Biochemist: The target is a DUF3846 domain-containing protein from Heyndrickxia sporothermodurans.

Its sequence: MGKMTFMVVKAGLPPVIEQFEVKSEQDTYNIIKNAVGGYVEALRLSDTCTLWVNEEGKINDLKPNFQLLDRAGIPQDYVVGNVIFTGVDDNGSTVGLTEEDLKLIEKRFISRTAFQYNA

The starting minibinder: MRRLLRYLRRFLPRGRRGARLVRVEEASADGDVVRLRATFDDGSVAYPPAMPREKAERIRREARR

Predicted structure:
């Protein structure tokens, strides 16, 4: 395996792009869980990108992070707690974000608290 | 009771909603995490990302009901 680039977005803080050394699917899961700080669930953002959130975040009243907007810019949901963006390949395996993925994610952040999510 | 099964549908190919879930199988494992493969009655297949074995077991139990 090798280096994978992920984007970590802690609630209330600017996004951070980091590289991680990855040797297995266990390693990728551990990186994701450590970034989120709890049990995780995946949201599919595109054919190549996944957003990981705390699956109990709303129940535990974690700090709000950003809203998820539809194509018309209308909020449909919201994300709480620390989150991490990762890439995904055609087999559903976690991979690093490409430069194209990073540009897309940054463009989808209309503001720090509003993310345009195609549903 | 349907929350875990709705999670599987997130990973269907784009444009597919799936009708009925037919089966959920363990496709692979690596340490404490596993990958599932979920087959729906329209022939579509969902590949959720890796998850803890305990969560995978809960999903498979729900799928049997």
């Amino acid at each position: 395996m090798g280096k994978m680039t992920f984007m970590v977005v802690k609630a209330g803080l600017p996004p951070v792009i980091e590289q991680f050394e990855v040797k297995s699917e266990q390693d990728t899961y551990n990186i994701i869980k450590n970034a989120v700080g709890g049990y995780v669930e995946a949201l599919r953002l595109s054919d190549t990108c996944t957003l990981w959130v705390n699956e109990e975040g709303k129940i535990n009243d974690l700090k709000p992070n950003f809203q998820l907007l539809d194509r018309a810019g209308i909020p449909q949901d919201y994300v709480v707690g620390n989150v991490i963006f990762t890439g995904v390949d055609d087999n559903g395996s976690t991979v690093g974000l490409t430069e194209e993925d990073l540009k897309l994610i940054e463009k989808r952040f209309i503001s720090r608290t509003a993310f345009q999510y195609n549903a | 009771m349907r929350r875990l099964l709705r999670y599987l549908r997130r990973f269907l190919p784009r444009g597919r909603r799936g009708a009925r879930l037919v089966r959920v199988e363990e496709a692979s494992a690596d340490g404490d995490v596993v990958r599932l493969r979920a087959t729906f009655d329209d022939g579509s297949v969902a590949y959720p990302p890796a998850m803890p074995r305990e969560k995978a077991e809960r999903i498979r139990r729900e799928a049997r009901r």

Structural biologist: All structures and binding effects here are computed, not measured.

Biochemist: What happens when binder Pro13 goes to Arg?

Structural biologist: The mutant underperforms badly in silico. Pro13, in a loop, only grazes target Arg44, and with arginine the binder has no reliable placement. Proline's rigidity may hold that loop in shape.

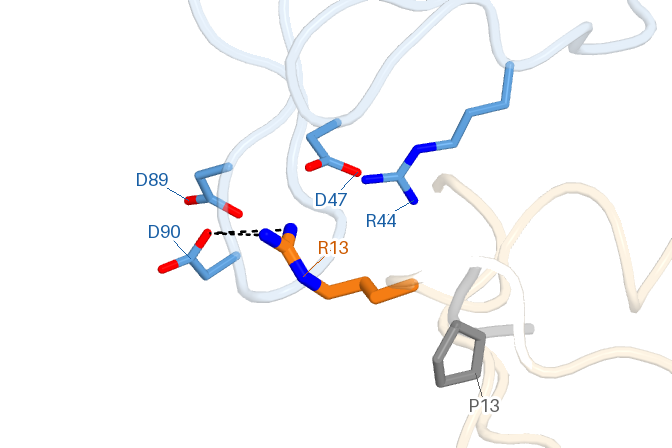
Pro13 to Arg near target Arg44, Asp47, Asp89 and Asp90, with the old side chain gray, the new orange and target residues blue. Only one of the repeated predictions is pictured each time, with dashes for its possible hydrogen bonds; the text follows the consensus of the predictions, so the two can differ.

Biochemist: And Arg10 to Leu, in the binder's first helix?

Structural biologist: Binding is predicted to diminish sharply. Arg10 forms a salt bridge with target Glu41 and a hydrogen bond to the Ala42 backbone. Leucine's side chain can do neither, which may explain why the pose becomes uncertain.

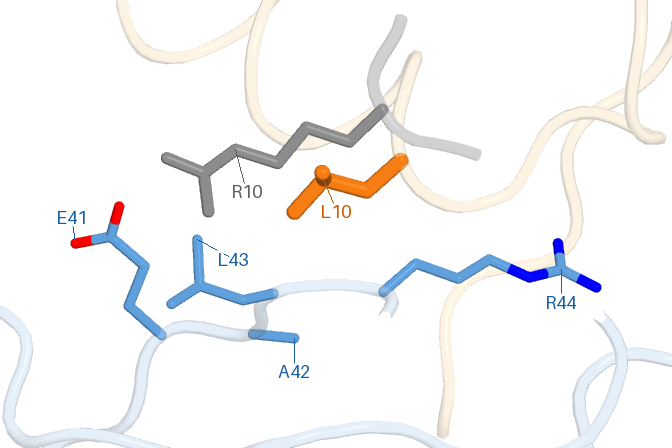
Arg10 to Leu, with target Glu41, Ala42, Leu43 and Arg44.

Biochemist: What about binder Arg3 to Lys, in the same helix?

Structural biologist: It is a far poorer predicted binder. Arg3 just brushes target Glu41 and Glu55, and lysine keeps the charge, yet no dependable complex emerges. The contacts don't explain it.

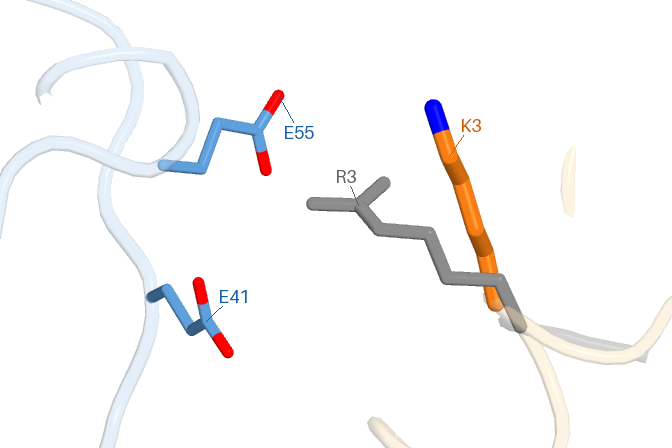
Arg3 to Lys, with target Glu41 and Glu55.

Biochemist: How does binder Arg10 to Asn fare?

Structural biologist: It is much less likely to bind, by the model, and its placement is unresolved. Asparagine can donate hydrogen bonds but, like leucine, is short and neutral. Engaging target Glu41 and Ala42 probably takes arginine's reach and charge.

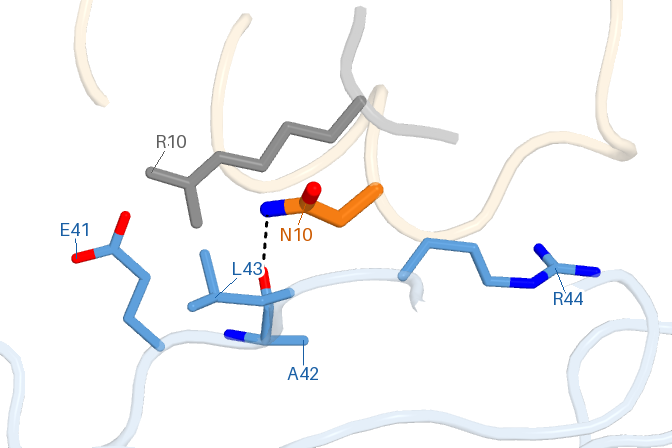
Arg10 to Asn, with target Glu41, Ala42, Leu43 and Arg44.

Biochemist: And Asp32 to His, in a binder loop?

Structural biologist: The modelled interaction gets much weaker. Asp32 hydrogen-bonds to target Gln26 through its backbone, while the mutant has no trustworthy pose. Histidine has the same backbone atoms, so the effect may be indirect, through loop shape.

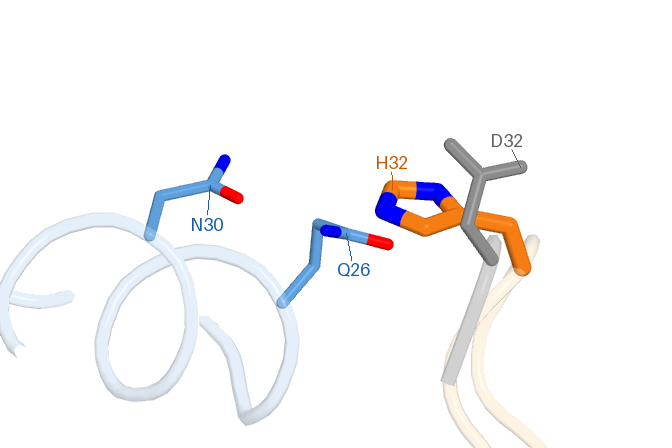
Asp32 to His, overlaid on the earlier pose, with target Gln26 and Asn30.

Biochemist: What does Arg35 to Lys do, on the binder's second strand?

Structural biologist: It is predicted to boost binding, and becomes the running best. Arginine bridges to target Glu25, rests against Gly92, and hydrogen-bonds to Ser93 and the Asn91 backbone. Lysine engages only Ser93, but other contacts appear: binder Phe11 meets target Arg44, binder Tyr47 meets target Asn91, and binder Ala50 makes a backbone-to-backbone hydrogen bond with target Gly92. The slimmer side chain perhaps lets the surfaces settle together.

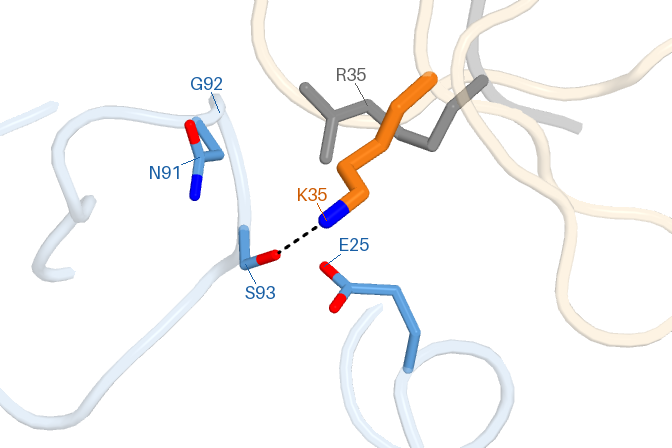
Arg35 to Lys, with target Glu25, Asn91, Gly92 and Ser93.

Biochemist: Keeping Lys35, what about Leu12 to Ile with Pro49 to His, both in binder loops?

Structural biologist: The pair underperforms heavily in silico. Leu12 lightly touches target Arg44, Pro49 sits against target Ala42 and Trp52, and the mutant cannot be placed with confidence. Histidine may fit that nonpolar patch poorly, but either substitution could be responsible.

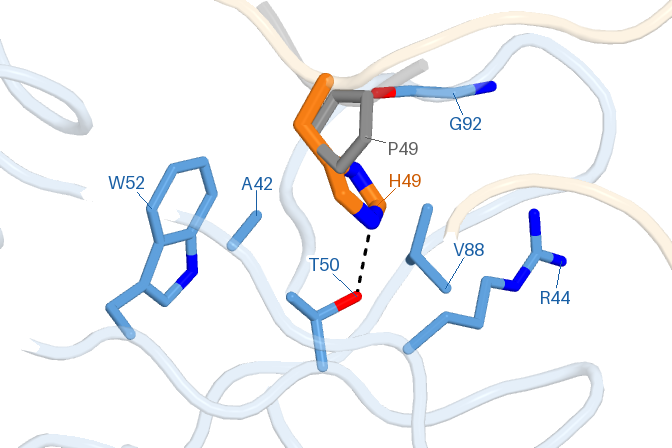
Pro49 to His, with target Ala42, Arg44, Thr50, Trp52, Val88 and Gly92.

Biochemist: And binder Asp32 to Arg?

Structural biologist: That makes a much poorer predicted binder. The backbone hydrogen bond to target Gln26 survives, so the contacts offer no explanation. Taken with histidine, it suggests aspartate's small size or negative charge suits this loop.

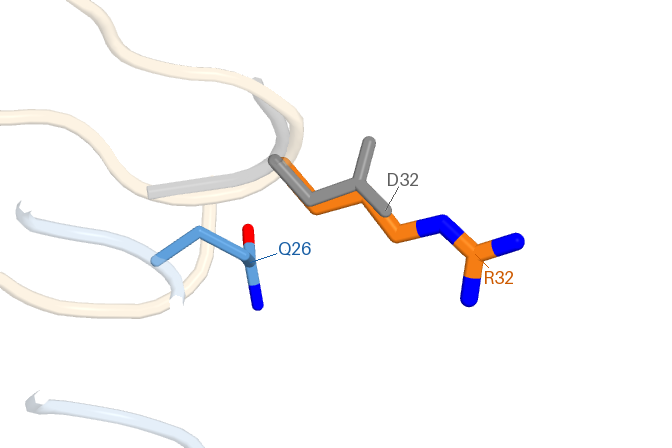
Asp32 to Arg, with target Gln26.

Biochemist: What of Arg58 to Tyr, in the binder's second helix?

Structural biologist: By the model, it is far less likely to bind. Arg58 has no persistent target contact, yet tyrosine leaves the pose in doubt. Losing positive charge facing an acidic surface might matter, but that is a guess.

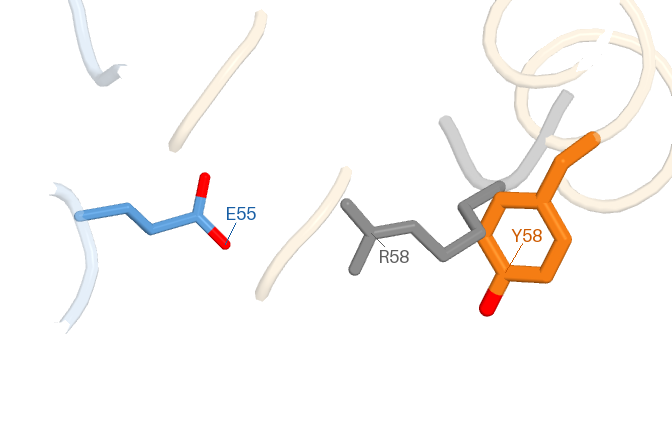
Arg58 to Tyr, with target Glu55.

Biochemist: And binder Tyr7 to Leu together with Leu12 to Asn?

Structural biologist: The modelled interaction weakens greatly, with no clear arrangement of the complex. Tyr7, on the first helix, lies against target Ala42 and hydrogen-bonds to its backbone, and leucine has no hydroxyl to offer. Leu12 only skims target Arg44, but its share of the loss cannot be separated.

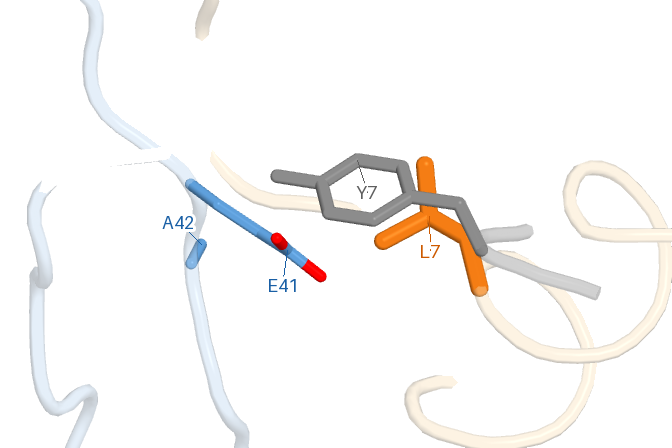
Tyr7 to Leu, with target Glu41 and Ala42.

Biochemist: How about Tyr47 to Leu, in a binder loop?

Structural biologist: This mutant outperforms the running best in silico and replaces it. Both side chains nestle against target Asn91, so the aromatic ring seems unnecessary. The backbone bond between binder Ala50 and target Gly92 disappears, however, and the contacts don't account for the gain.

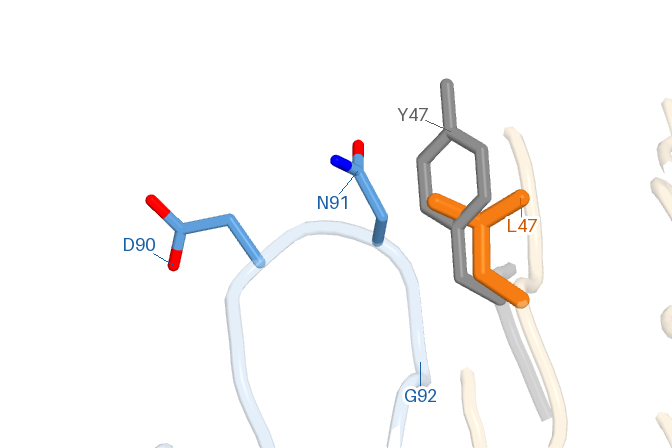
Tyr47 to Leu, with target Asp90, Asn91 and Gly92.

Biochemist: With Lys35 and Leu47 in place, what does Val33 to Ile do on the second strand?

Structural biologist: It is predicted to diminish binding severely. Valine rests on target Glu25 and Tyr29. Isoleucine adds Gln26, and binder Lys35 gains a salt bridge to Glu25. But binder Tyr7, Asp32 and Ala50 lose their contacts with target Glu41, Gln26 and Glu25, respectively. The extra carbon may nudge the binder out of position.

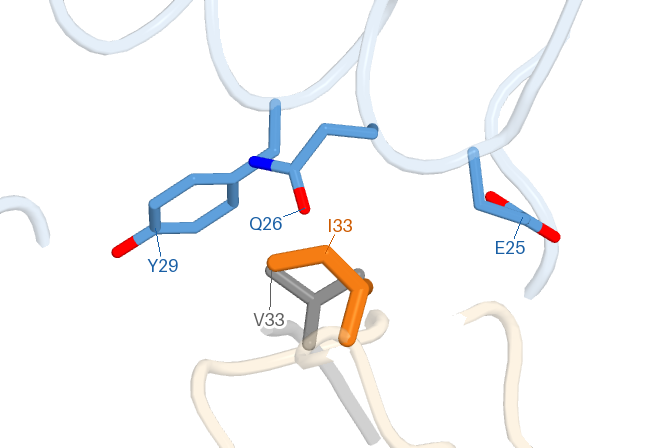
Val33 to Ile, with target Glu25, Gln26 and Tyr29.

Biochemist: And Ala50 to Val plus Pro52 to Arg, both binder loop residues?

Structural biologist: The modelled interaction gets stronger, making this the running best. Val50 keeps alanine's contact with target Glu25 and restores the backbone bond to Gly92. Arg52 keeps proline's contact with target Tyr29, reaches Tyr39 and forms a salt bridge with Glu55. Salt bridges also appear from binder Arg14 to target Asp47 and binder Lys35 to target Glu25. Charge pairing plausibly helps, though neither substitution can be credited alone.

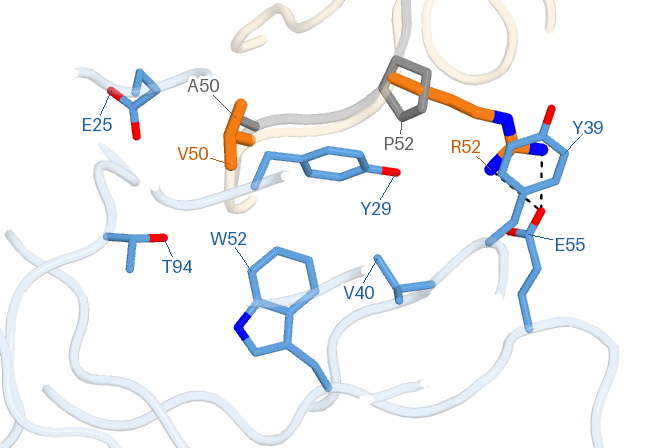
Ala50 to Val and Pro52 to Arg, with target Glu25, Tyr29, Tyr39, Val40, Trp52, Glu55 and Thr94.

Biochemist: Carrying both forward, what about binder Pro13 to Val?

Structural biologist: It is a far poorer predicted binder. Valine grazes target Arg44 as proline does, but neighbouring binder Arg14 loses its salt bridge to target Asp47. As with arginine here, the loop may miss proline's stiffness.

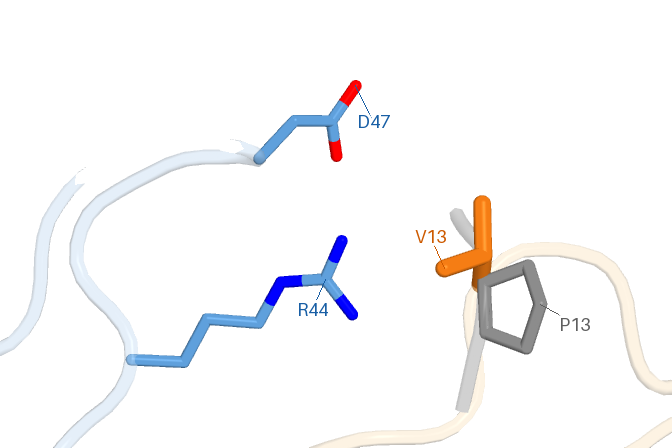
Pro13 to Val, with target Arg44 and Asp47.

Biochemist: And binder Pro49 to Ile?

Structural biologist: The model finds it much less likely to bind. Proline's ring fits against target Ala42 and Trp52, whereas isoleucine yields no credible pose. Since it too is nonpolar, proline's compact shape or backbone constraint probably matters.

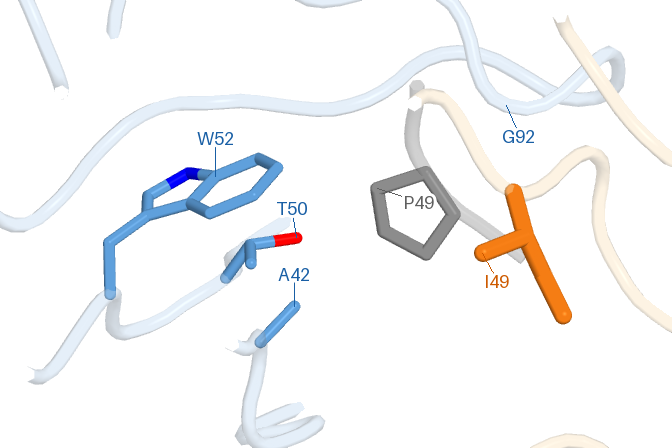
Pro49 to Ile, overlaid on the earlier pose, with target Ala42, Thr50, Trp52 and Gly92.

Biochemist: What about Phe11 to Ile, in the binder's first helix?

Structural biologist: Predicted binding is about unchanged, so Phe11 stays. Isoleucine keeps the contact with target Ala42 and trades packing against Arg44 for a backbone hydrogen bond to it. Binder Pro13, Pro49 and Lys55 gain contacts with target Arg44, Val88 and Glu41, respectively. Meanwhile binder Arg10 loses its bond to Ala42, and the Arg14 and Lys35 salt bridges go. The changes seem to cancel.

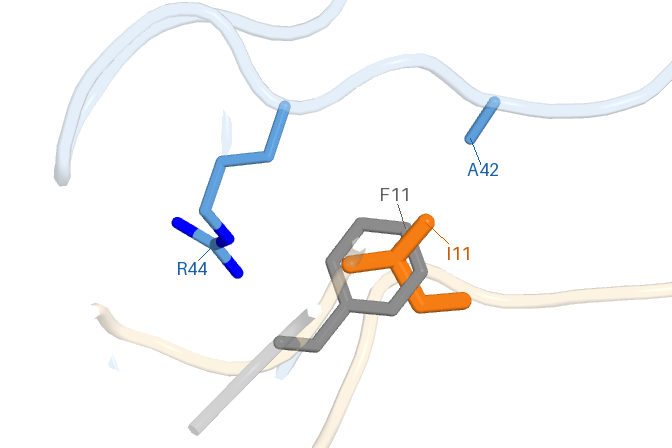
Phe11 to Ile, with target Ala42 and Arg44.

Biochemist: Which design is best overall?

Structural biologist: The one combining Arg35 to Lys, Tyr47 to Leu, Ala50 to Val and Pro52 to Arg. It far outperforms the start in silico, with a confidently modelled interface.

Its sequence: MRRLLRYLRRFLPRGRRGARLVRVEEASADGDVVKLRATFDDGSVALPPVMRREKAERIRREARR

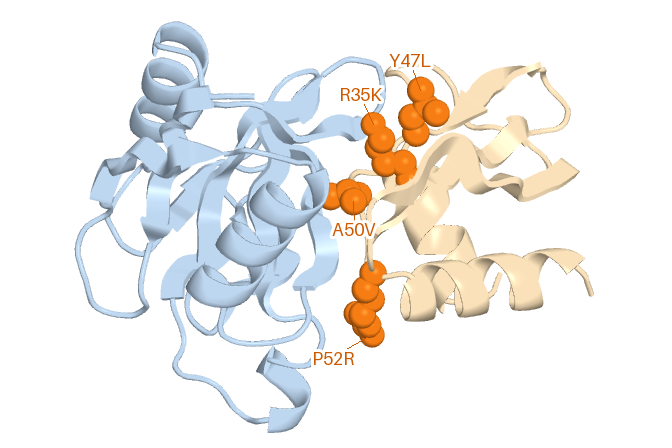
The final complex, with the target pale blue, the binder pale orange and substituted side chains as orange spheres.

Biochemist: So what does this target want from a binder?

Structural biologist: Along the target strand from Glu41 to Arg44, the predictions favor hydrogen-bond donors with reach, binder Tyr7 and Arg10, beside a nonpolar residue at 11. At the target helix bearing Glu25, Gln26 and Tyr29, they favor hydrogen bonds from binder Asp30 and Asp32, with compact Val33. Binder Pro49 covers target Trp52, while Lys35, Leu47 and Val50 meet the stretch from Asn91 to Ser93. Positive side chains at binder 14, 35, 52 and 55 pair with target Asp47, Glu25 and Glu55.

The predictions argue against replacing binder Pro13 or Pro49, putting short neutral residues at 10, or enlarging 32 or 33. They also favor keeping Arg3 and Arg58, although neither makes much contact.